User: The target is an Lcl C-terminal domain-containing protein from Burkholderiales.

Target sequence: MIPCLAMARAALGATAWVLPVLCWSQPCELTGWAAGRPEQATQRYQDNGDGTVSDRRASITWMRCAVGQTWAQEHCTGKATRMTRNEASAEMEAFNQSGRHFHDDWRVPSLTELAYISAHGCSPPRTDVRLFPDTPADFFWTSTARRTGGIELDYFALGFGADGLKSSAADAMHHLRLVRTGL

Starting minibinder: MLRVFINFKSGKSKEYEVPRSELDEVIKSLEKAGLKVVFKNEDDDDFIFLVNLNEDDDDIEYVVVLDLDDD

In silico complex, binder last:
């Protein structure tokens, strides 16, 4: 949702003239993340300390930075890259061949997986920036295809900005966040 | 929880969160409104795609229902 231009009313105030006051943006939060308490075994998200975070309920592990950014001490530096769907597949393959994070099974997330880290009814970027810092407020590719009324194949992209979901031709340019199965 | 996206022919998208227990009711309502289930995702388990096949109908192009495992 768009941040409000809410007029504040004093609960104890007399009347009448309500001036616009600073409109508080509500940052997005993900259920099951409790920053500052990583030792709790019941938390859904586990910060692995290496630029990845595991979702223990879904049994998947996310890169905390978008492709094109570099993990540096709780921040994602640099500019996230926008790419075509074929380039997203190529980036996934190149990342796996590099051996980073000791795994070679990183992939483009499905729409459902990406929606796990998407929030609703809050200020963009529509994810918990304590968990996914410096996330672009724009669309991210999924692996979930939409078949149109012919043989053409679009892919869904999920918005972390103001827009929610779109179906995009493969030559559209969107961001990528990699995920893998496993903790 | 279900995440429901209603996408309009204009390109705009609205999102809703709906309890999982209401899945059958949501699908029945969308079918009664003229949408047809086209695809249940075989690769992802948690995805239902409904398309509006009625050319004379309103602005809805398609609906996506995601079954998020967050309980």
């Amino acid at each position: 949702m768009i941040p409000c231009l809410a007029m504040a009313r004093a609960a104890l105030g007399a009347t009448a003239w309500v001036l616009p006051v600073l409109c508080w943006s509500q940052p997005c939060e993900l259920t099951g993340w409790a920053a500052g308490r990583p030792e709790q075994a019941t938390q859904r998200y586990q910060d692995n300390g290496d630029g990845t975070v595991s979702d223990r309920r879904a049994s998947i592990t996310w890169m905390r930075c978008a492709v094109g950014q570099t993990w540096a001490q709780e921040h994602c530096t640099g500019k996230a890259t926008r790419m075509t769907r074929n380039e997203a597949s190529a980036e996934m393959e190149a990342f796996n061949q590099s051996g980073r994070h000791f795994h070679d099974d990183w992939r483009v997330p499905s729409l459902t997986e990406l929606a796990y880290i998407s929030a609703h009814g809050c200020s963009p970027p529509r994810t918990d920036v304590r968990l996914f810092p410096d996330t672009p407020a724009d669309f991210f590719w999924t692996s979930t295809a939409r078949r149109t009324g012919g043989i053409e194949l679009d892919y869904f992209a999920l918005g972390f900005g103001a827009d929610g979901l779109k179906s995009s031709a493969a030559d559209a340019m969107h961001h990528l966040r990699l995920v893998r199965t496993g903790l | 929880m279900l995440r429901v996206f209603i996408n309009f022919k204009s390109g705009k998208s609205k999102e809703y969160e709906v309890p999982r227990s209401e899945l059958d009711e949501v699908i029945k309502s969308l079918e009664k409104a003229g949408l047809k289930v086209v695809f249940k995702n075989e690769d992802d388990d948690d995805f239902i795609f409904l398309v509006n096949l009625n050319e004379d109908d309103d602005d809805i192009e398609y609906v996506v229902v995601l079954d998020l495992d967050d309980d």

Every structure and binding effect here is computed rather than measured.

If the binder carried Y62F/D69E, would its predicted binding get stronger?

Model: No, it would weaken. Without its hydroxyl, binder residue 62 still rests against the target's Arg146, Phe156 and Ser167. Glu69, however, loses the backbone hydrogen bonds Asp69 makes to target Arg44 and Tyr116. The binder also moves, and its Asp46 and Phe47 give up contacts. The starting design remains the reference.

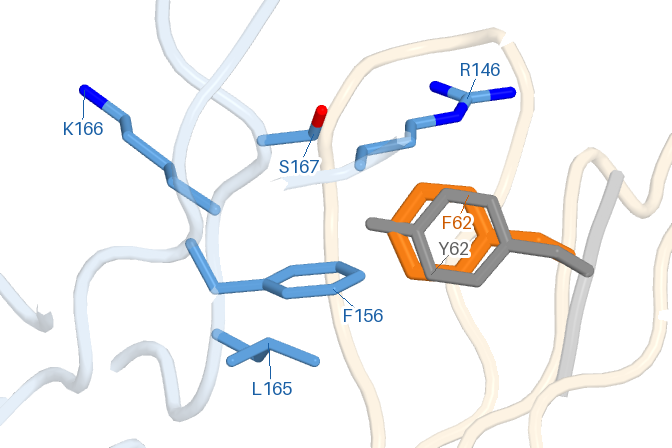
Y62F beside target Arg146, Phe156 and Ser167, with the old side chain gray, the new one orange and target residues blue. Dashes in these pictures mark polar contacts in a single prediction; a bond that most other predictions lack is treated as absent in the text.

User: Say whether R3I/S13R raises predicted binding.

Model: It doesn't; binding is about flat, so neither change is kept. The binder repositions, its residue 3 trading a hydrogen bond to the target's Ser118 backbone for contact with His120. Residue 13 leaves target Leu165 and forms a salt bridge with Asp163, but nearby Lys166 may repel it and offset the gain.

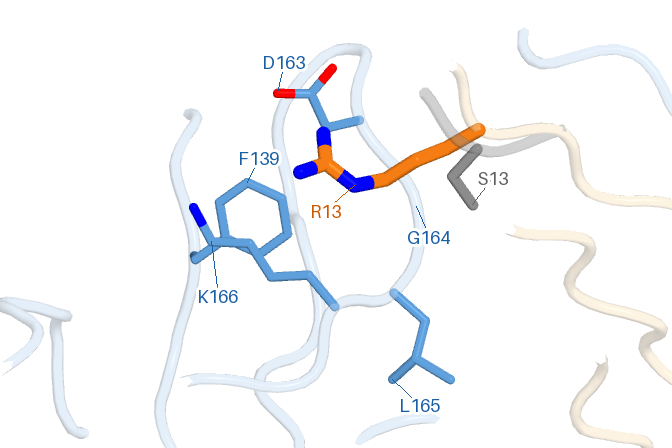
S13R near target Asp163 and Lys166, with the old binder laid onto the new pose.

User: What happens to predicted affinity when F5H/F49Q is introduced?

Model: It falls sharply, and the binder cannot be placed reliably. In the reference, binder Phe5 covers target Leu158, Gly164 and Leu165, while Phe49 lies against target Arg146 and Phe156. Polar replacements plausibly suit these largely hydrophobic contacts less well, though this step cannot separate them.

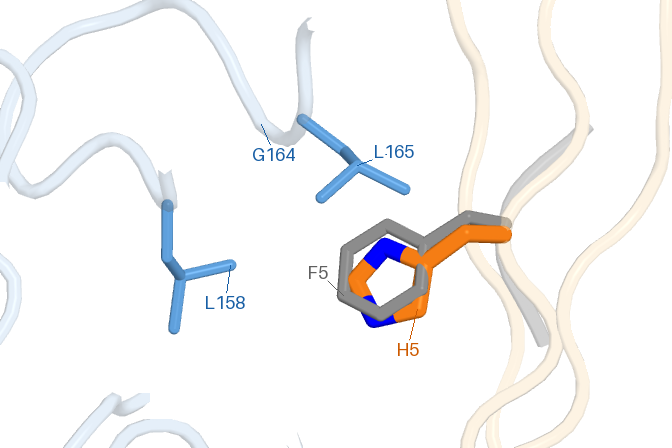
F5H laid onto the earlier pose, near target Leu158, Gly164 and Leu165.

User: Predict the consequence of E17D/F47L for target engagement.

Model: Probably much stronger engagement, and this becomes the reference. Binder Glu17 only grazes target His120, whereas the shorter Asp17 sits against it and forms a hydrogen bond. Leu47 gives up most of the phenylalanine's contact with target Leu111, Thr144 and Phe156. The new bond may help, but the contacts hardly explain so large a gain.

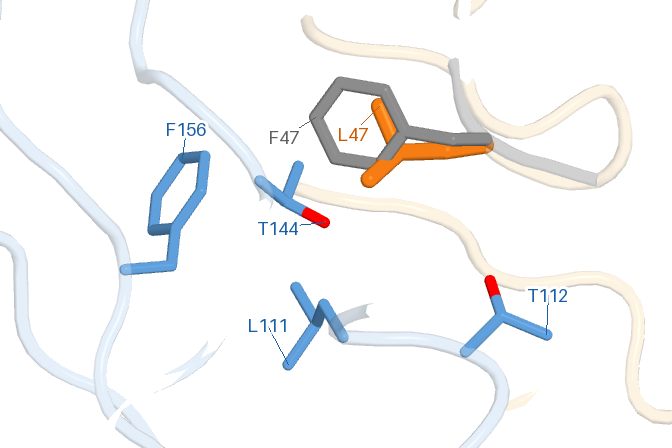
F47L near target Leu111, Thr144 and Phe156.

User: With F49V/L66M, would the binder be expected to bind more strongly?

Model: No, it would weaken greatly, with no dependable placement. The reference has Phe49 against target Arg146 and Phe156, and Leu66 against target Leu111. Both replacements are hydrophobic, so shape may be the problem: valine is short, and methionine is more flexible than leucine.

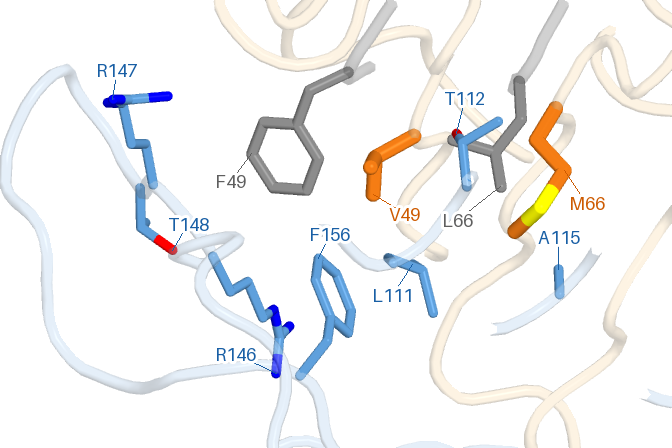
F49V/L66M near target Leu111, Arg146 and Phe156.

User: Say whether R3V/S13D raises modelled binding.

Model: It doesn't; it lowers it steeply and leaves the binding position uncertain. In this reference, Arg3 touches target His120, and Ser13 hydrogen-bonds to the target's Leu165 backbone. Isoleucine and arginine at these positions cost little earlier, so one suspect is Asp13 bringing negative charge close to target Asp163.

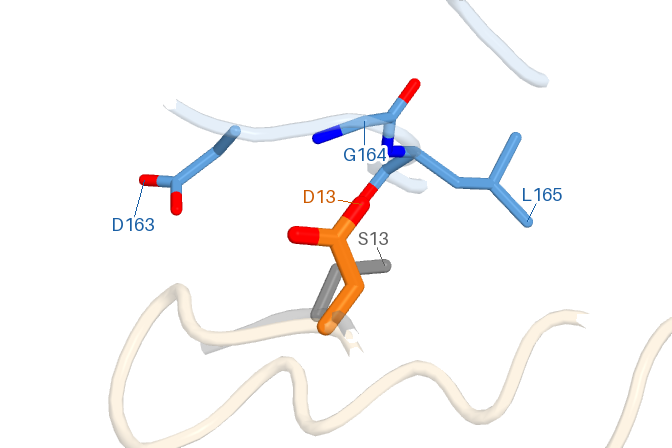
S13D laid onto the earlier pose, near target Asp163, Gly164 and Leu165.

User: What does E61W/D67H do to computed affinity?

Model: Affinity drops a long way, and no convincing complex emerges. Binder Glu61 forms a salt bridge with target Arg146, which a bulky, neutral tryptophan cannot do. Binder Asp67 only skims target Thr112, making the lost bridge the likelier cause.

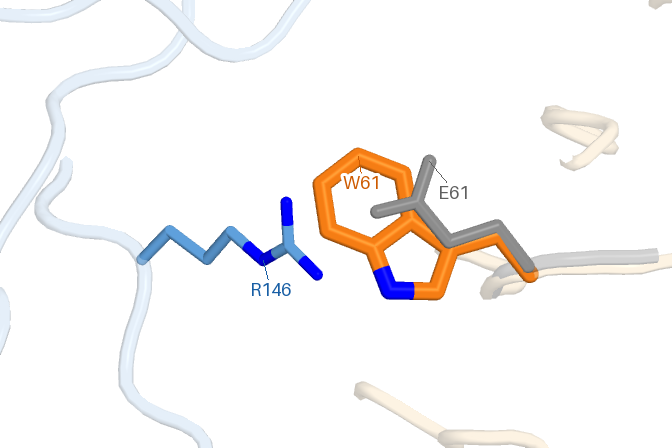
E61W laid onto the earlier pose, beside target Arg146.

User: Predict how F39W/V51E affects engagement.

Model: Probably stronger engagement, and both changes join the reference. Binder Phe39 touches target Arg147, while the broader Trp39 reaches Arg146 too. Binder Val51 has no lasting contact, but Glu51 forms a salt bridge with that same Arg146. Aromatic faces and carboxylates both suit arginine, so either could contribute. The binder adjusts its position, and its Val38 leaves target Thr148.

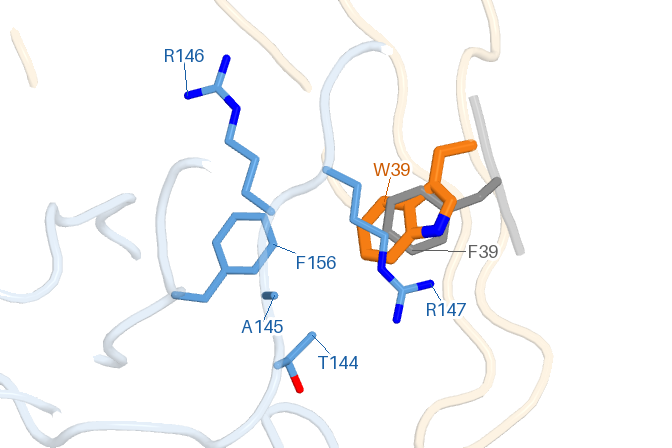
F39W beside target Arg146 and Arg147.

User: If the binder carried F49Y/V65I, would predicted binding strengthen?

Model: No, it would stay about the same, so the reference stands. Binder Tyr49 keeps the ring against target Arg146 and Phe156 and adds a hydrogen bond to the arginine. Residue 65 makes no consistent target contact either way. Other shifts may cancel out, including the loss of a hydrogen bond from binder Asp45 to target Thr112.

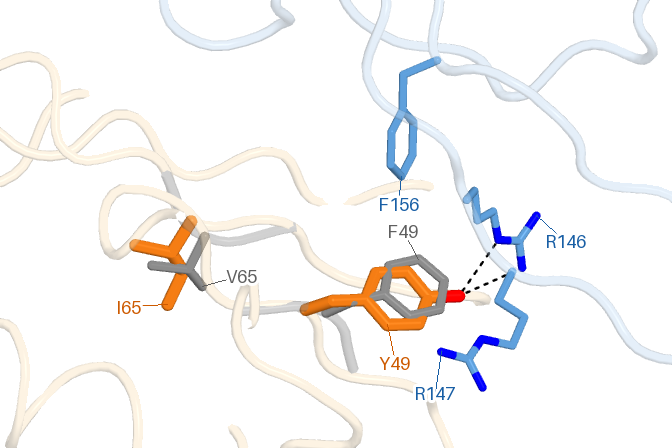
F49Y/V65I, with target Arg146, Arg147 and Phe156.

User: Say whether V64I/L68F raises expected binding.

Model: It doesn't; binding is essentially level. Binder Ile64 adds target Leu111 to the valine's contacts with Phe156 and Leu165. Binder Phe68 settles against target Ala115 and Tyr116, which leucine only brushes. Meanwhile, binder Arg3 and Tyr62 lose hydrogen bonds to the target backbone, perhaps offsetting the extra packing. Neither change is kept.

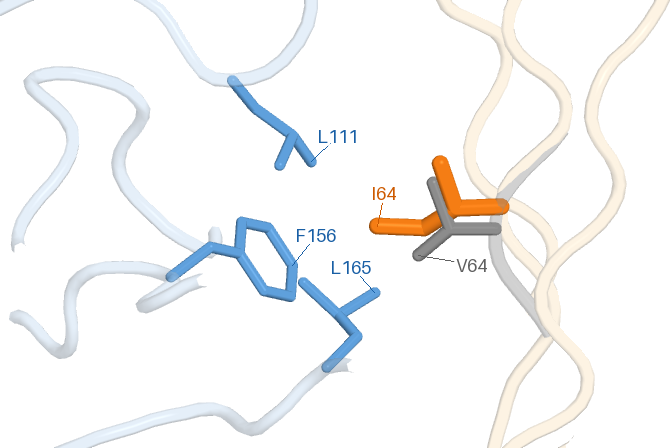
V64I among target Leu111, Phe156 and Leu165.

User: What happens to modelled affinity with E15K/D17S?

Model: It falls. Binder Lys15 forms hydrogen bonds with target Ser118 and the Ala119 backbone, but gives up the glutamate's salt bridge to Arg126. Binder Ser17 loses the aspartate's hydrogen bond to target His120. This patch appears to prefer some negative charge opposite it.

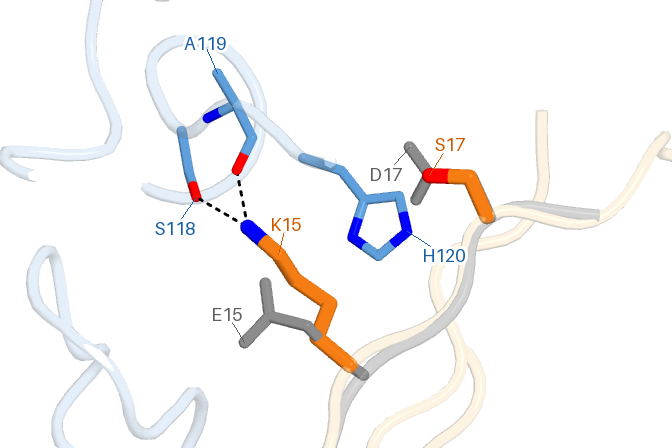
E15K/D17S near target Ser118, Ala119 and His120, with the old binder laid onto the new pose.

User: Predict the consequence of E15P/F49L for engagement.

Model: Probably little change, and the reference stays. Binder Pro15 still touches target His120 but cannot pair with Arg126. Binder Leu49 only skims target Arg146, Arg147 and Phe156. The binder resettles, with its Ser13 gaining a backbone hydrogen bond to target Gly164. The Arg126 bridge thus looks dispensable, suggesting that the previous step suffered from adding lysine or losing Asp17.

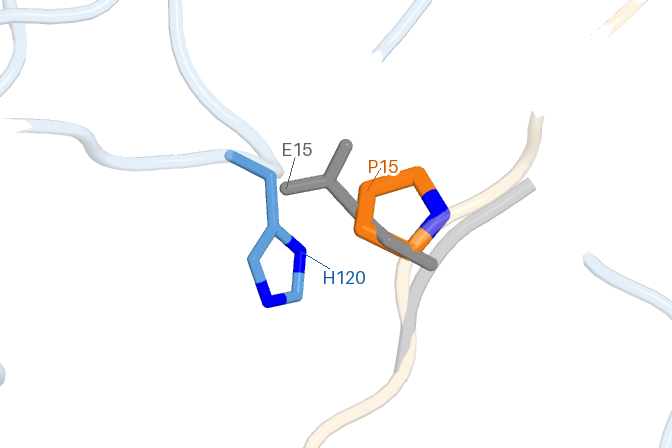
E15P beside target His120, with the old binder laid onto the new pose.

User: Would F5H/L66R make predicted binding stronger?

Model: No, it would make it far weaker, with no trustworthy binding arrangement. In the reference, Phe5 meets target Leu158 and Leu165, and Leu66 meets target Leu111 and Thr112. Setting a polar ring and a charge against these leucines is plausibly costly. Both positions have also featured in earlier large losses.

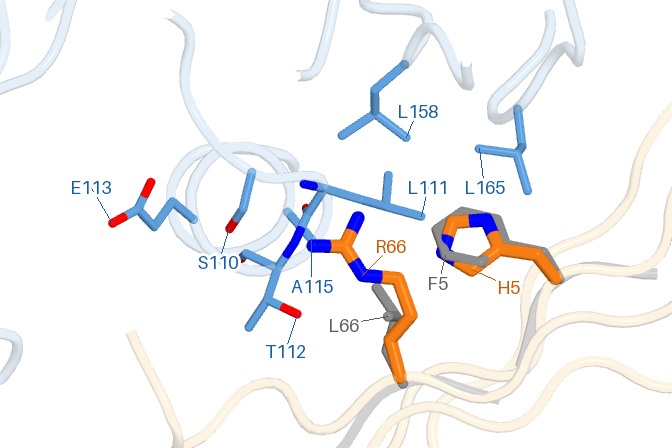
F5H/L66R laid onto the earlier pose, near target Leu111, Thr112, Leu158 and Leu165.

User: Say whether F5Y/E51L raises computed binding.

Model: It doesn't; binding is roughly unchanged, so the reference holds. Binder Tyr5 preserves the ring's contact with target Leu158 and Leu165 and also reaches Gly164. Binder Leu51 loses the salt bridge to target Arg146. Either that bridge matters little, or the tyrosine compensates.

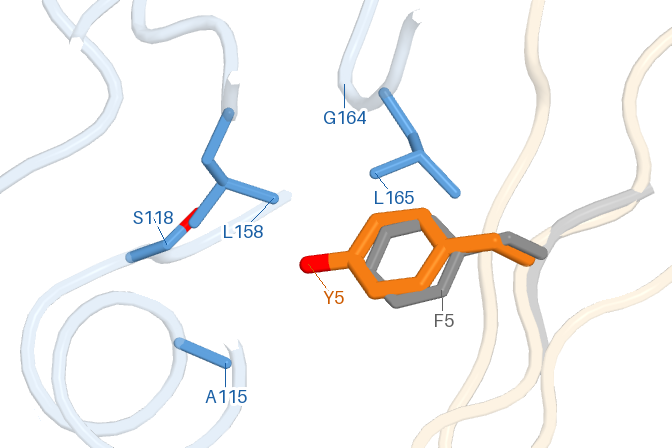
F5Y near target Leu158, Gly164 and Leu165.

User: What happens to expected affinity when R3E/E51W is introduced?

Model: It plunges, and the binder has no well-defined position. The reference's Arg3 donates hydrogen bonds to the target backbone at Ala115 and Ser118, which glutamate cannot do. Binder Trp51 removes the bridge to target Arg146, but so does leucine, with little overall effect. Charge reversal at 3 or bulk at 51 is therefore more suspect.

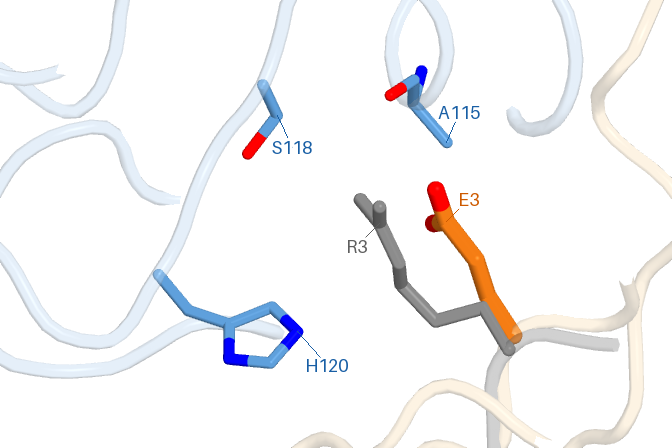
R3E laid onto the earlier pose, near target Ala115, Ser118 and His120.

User: Predict what S13Y/F49Q does to engagement.

Model: Probably very little, and neither change is kept. As the binder moves, its Tyr13 leaves target Leu165 for Asp163 and Gly164, and hydrogen-bonds to the Ala162 backbone. Binder Gln49 loses target Phe156 but lies along Arg146 and Arg147, bonding to the latter's backbone. That tolerance points toward His5 as the trouble in F5H/F49Q, although the reference has changed since.

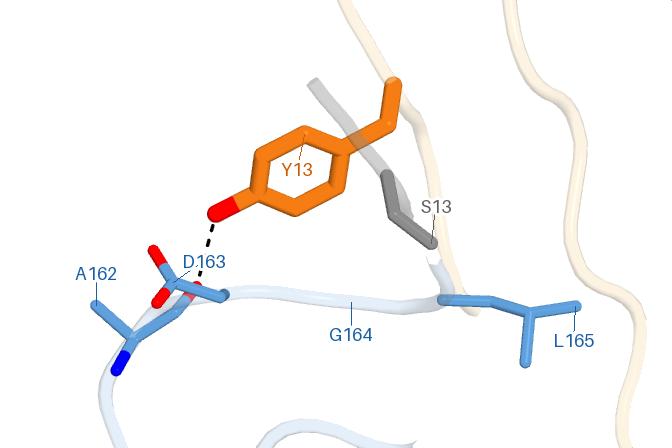
S13Y near target Ala162, Asp163, Gly164 and Leu165.

User: If the binder carried F5G/D71E, would modelled binding get stronger?

Model: No, it would weaken substantially. Lacking a side chain, binder Gly5 leaves target Leu158 and scarcely reaches Leu165. The binder shifts, losing hydrogen bonds from its Arg3 to target Ser118 and its Asp17 to target His120. Residue 71 gives up only a faint contact with target Arg57, so the missing ring is the likelier cause.

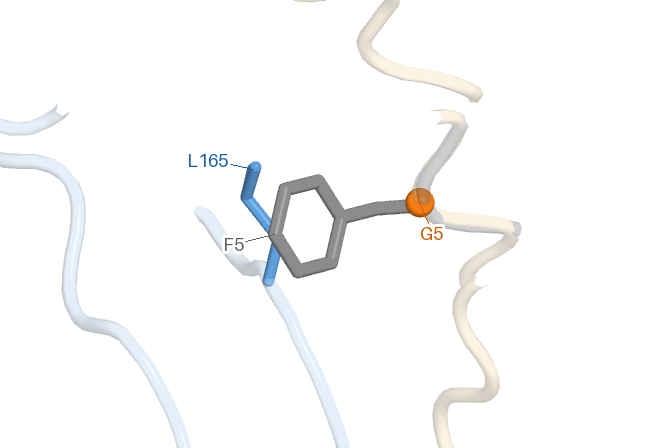
F5G near target Leu165, with the old binder laid onto the new pose.

User: Say whether F5A/D45E raises predicted binding.

Model: It doesn't; it lowers it greatly. Binder Ala5, like glycine, loses target Leu158 and hardly reaches Leu165. Binder Asp45 hydrogen-bonds to target Ser110, Thr112 and Thr144, but the longer Glu45 holds no stable contact in the displaced binder. Either loss could be responsible.

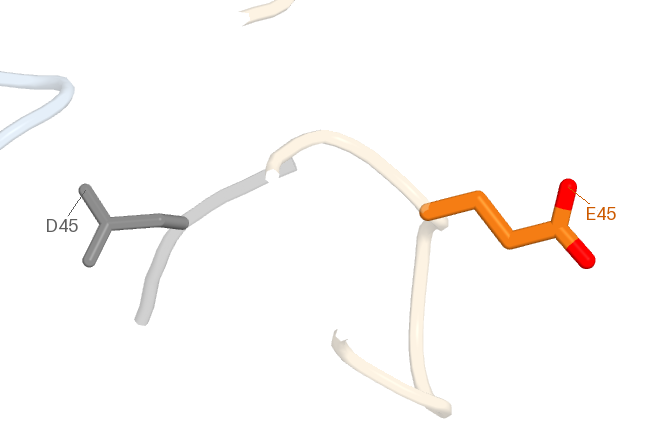
D45E with the old binder laid onto the new pose and no target residue close enough to draw.

User: Which design comes out best, and what does this target want?

Model: The best carries E17D/F39W/F47L/V51E. It has a confidently modelled interface and is predicted to bind far better than the start.

Final sequence: MLRVFINFKSGKSKEYDVPRSELDEVIKSLEKAGLKVVWKNEDDDDLIFLENLNEDDDDIEYVVVLDLDDD

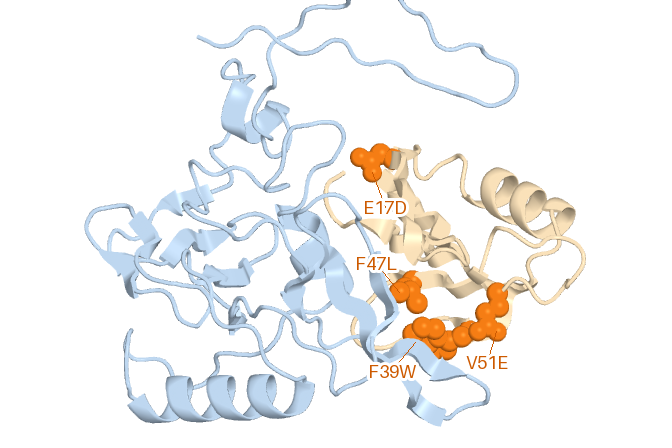
The final complex, with the target pale blue, the binder pale orange and the changed side chains as orange spheres.

Because the changes come in pairs, each position's role is inferred. The predictions favor phenylalanine or tyrosine at binder position 5, against target Leu158 and Leu165. Beside it, they favor valine or isoleucine at 64 for target Phe156 and Leu165, and leucine at 66 for target Leu111.

Around target Arg146 and Arg147, they favor the binder's aromatic Trp39 and Tyr62 with acidic Glu61 and Glu51, though the last appears replaceable. They also favor binder Asp17 facing target His120, together with Leu47, and Asp45 facing target Ser110, Thr112 and Thr144. Binder Arg3, Asn7 and Ser13 bond to the target backbone, although positions 3 and 13, like 49, accept some alternatives.

The predictions argue most consistently against histidine or tiny residues at binder position 5. More tentatively, they disfavor replacing Leu66 or Glu61, lengthening Asp45, placing acids at 3 or 13, or combining Lys15 with Ser17.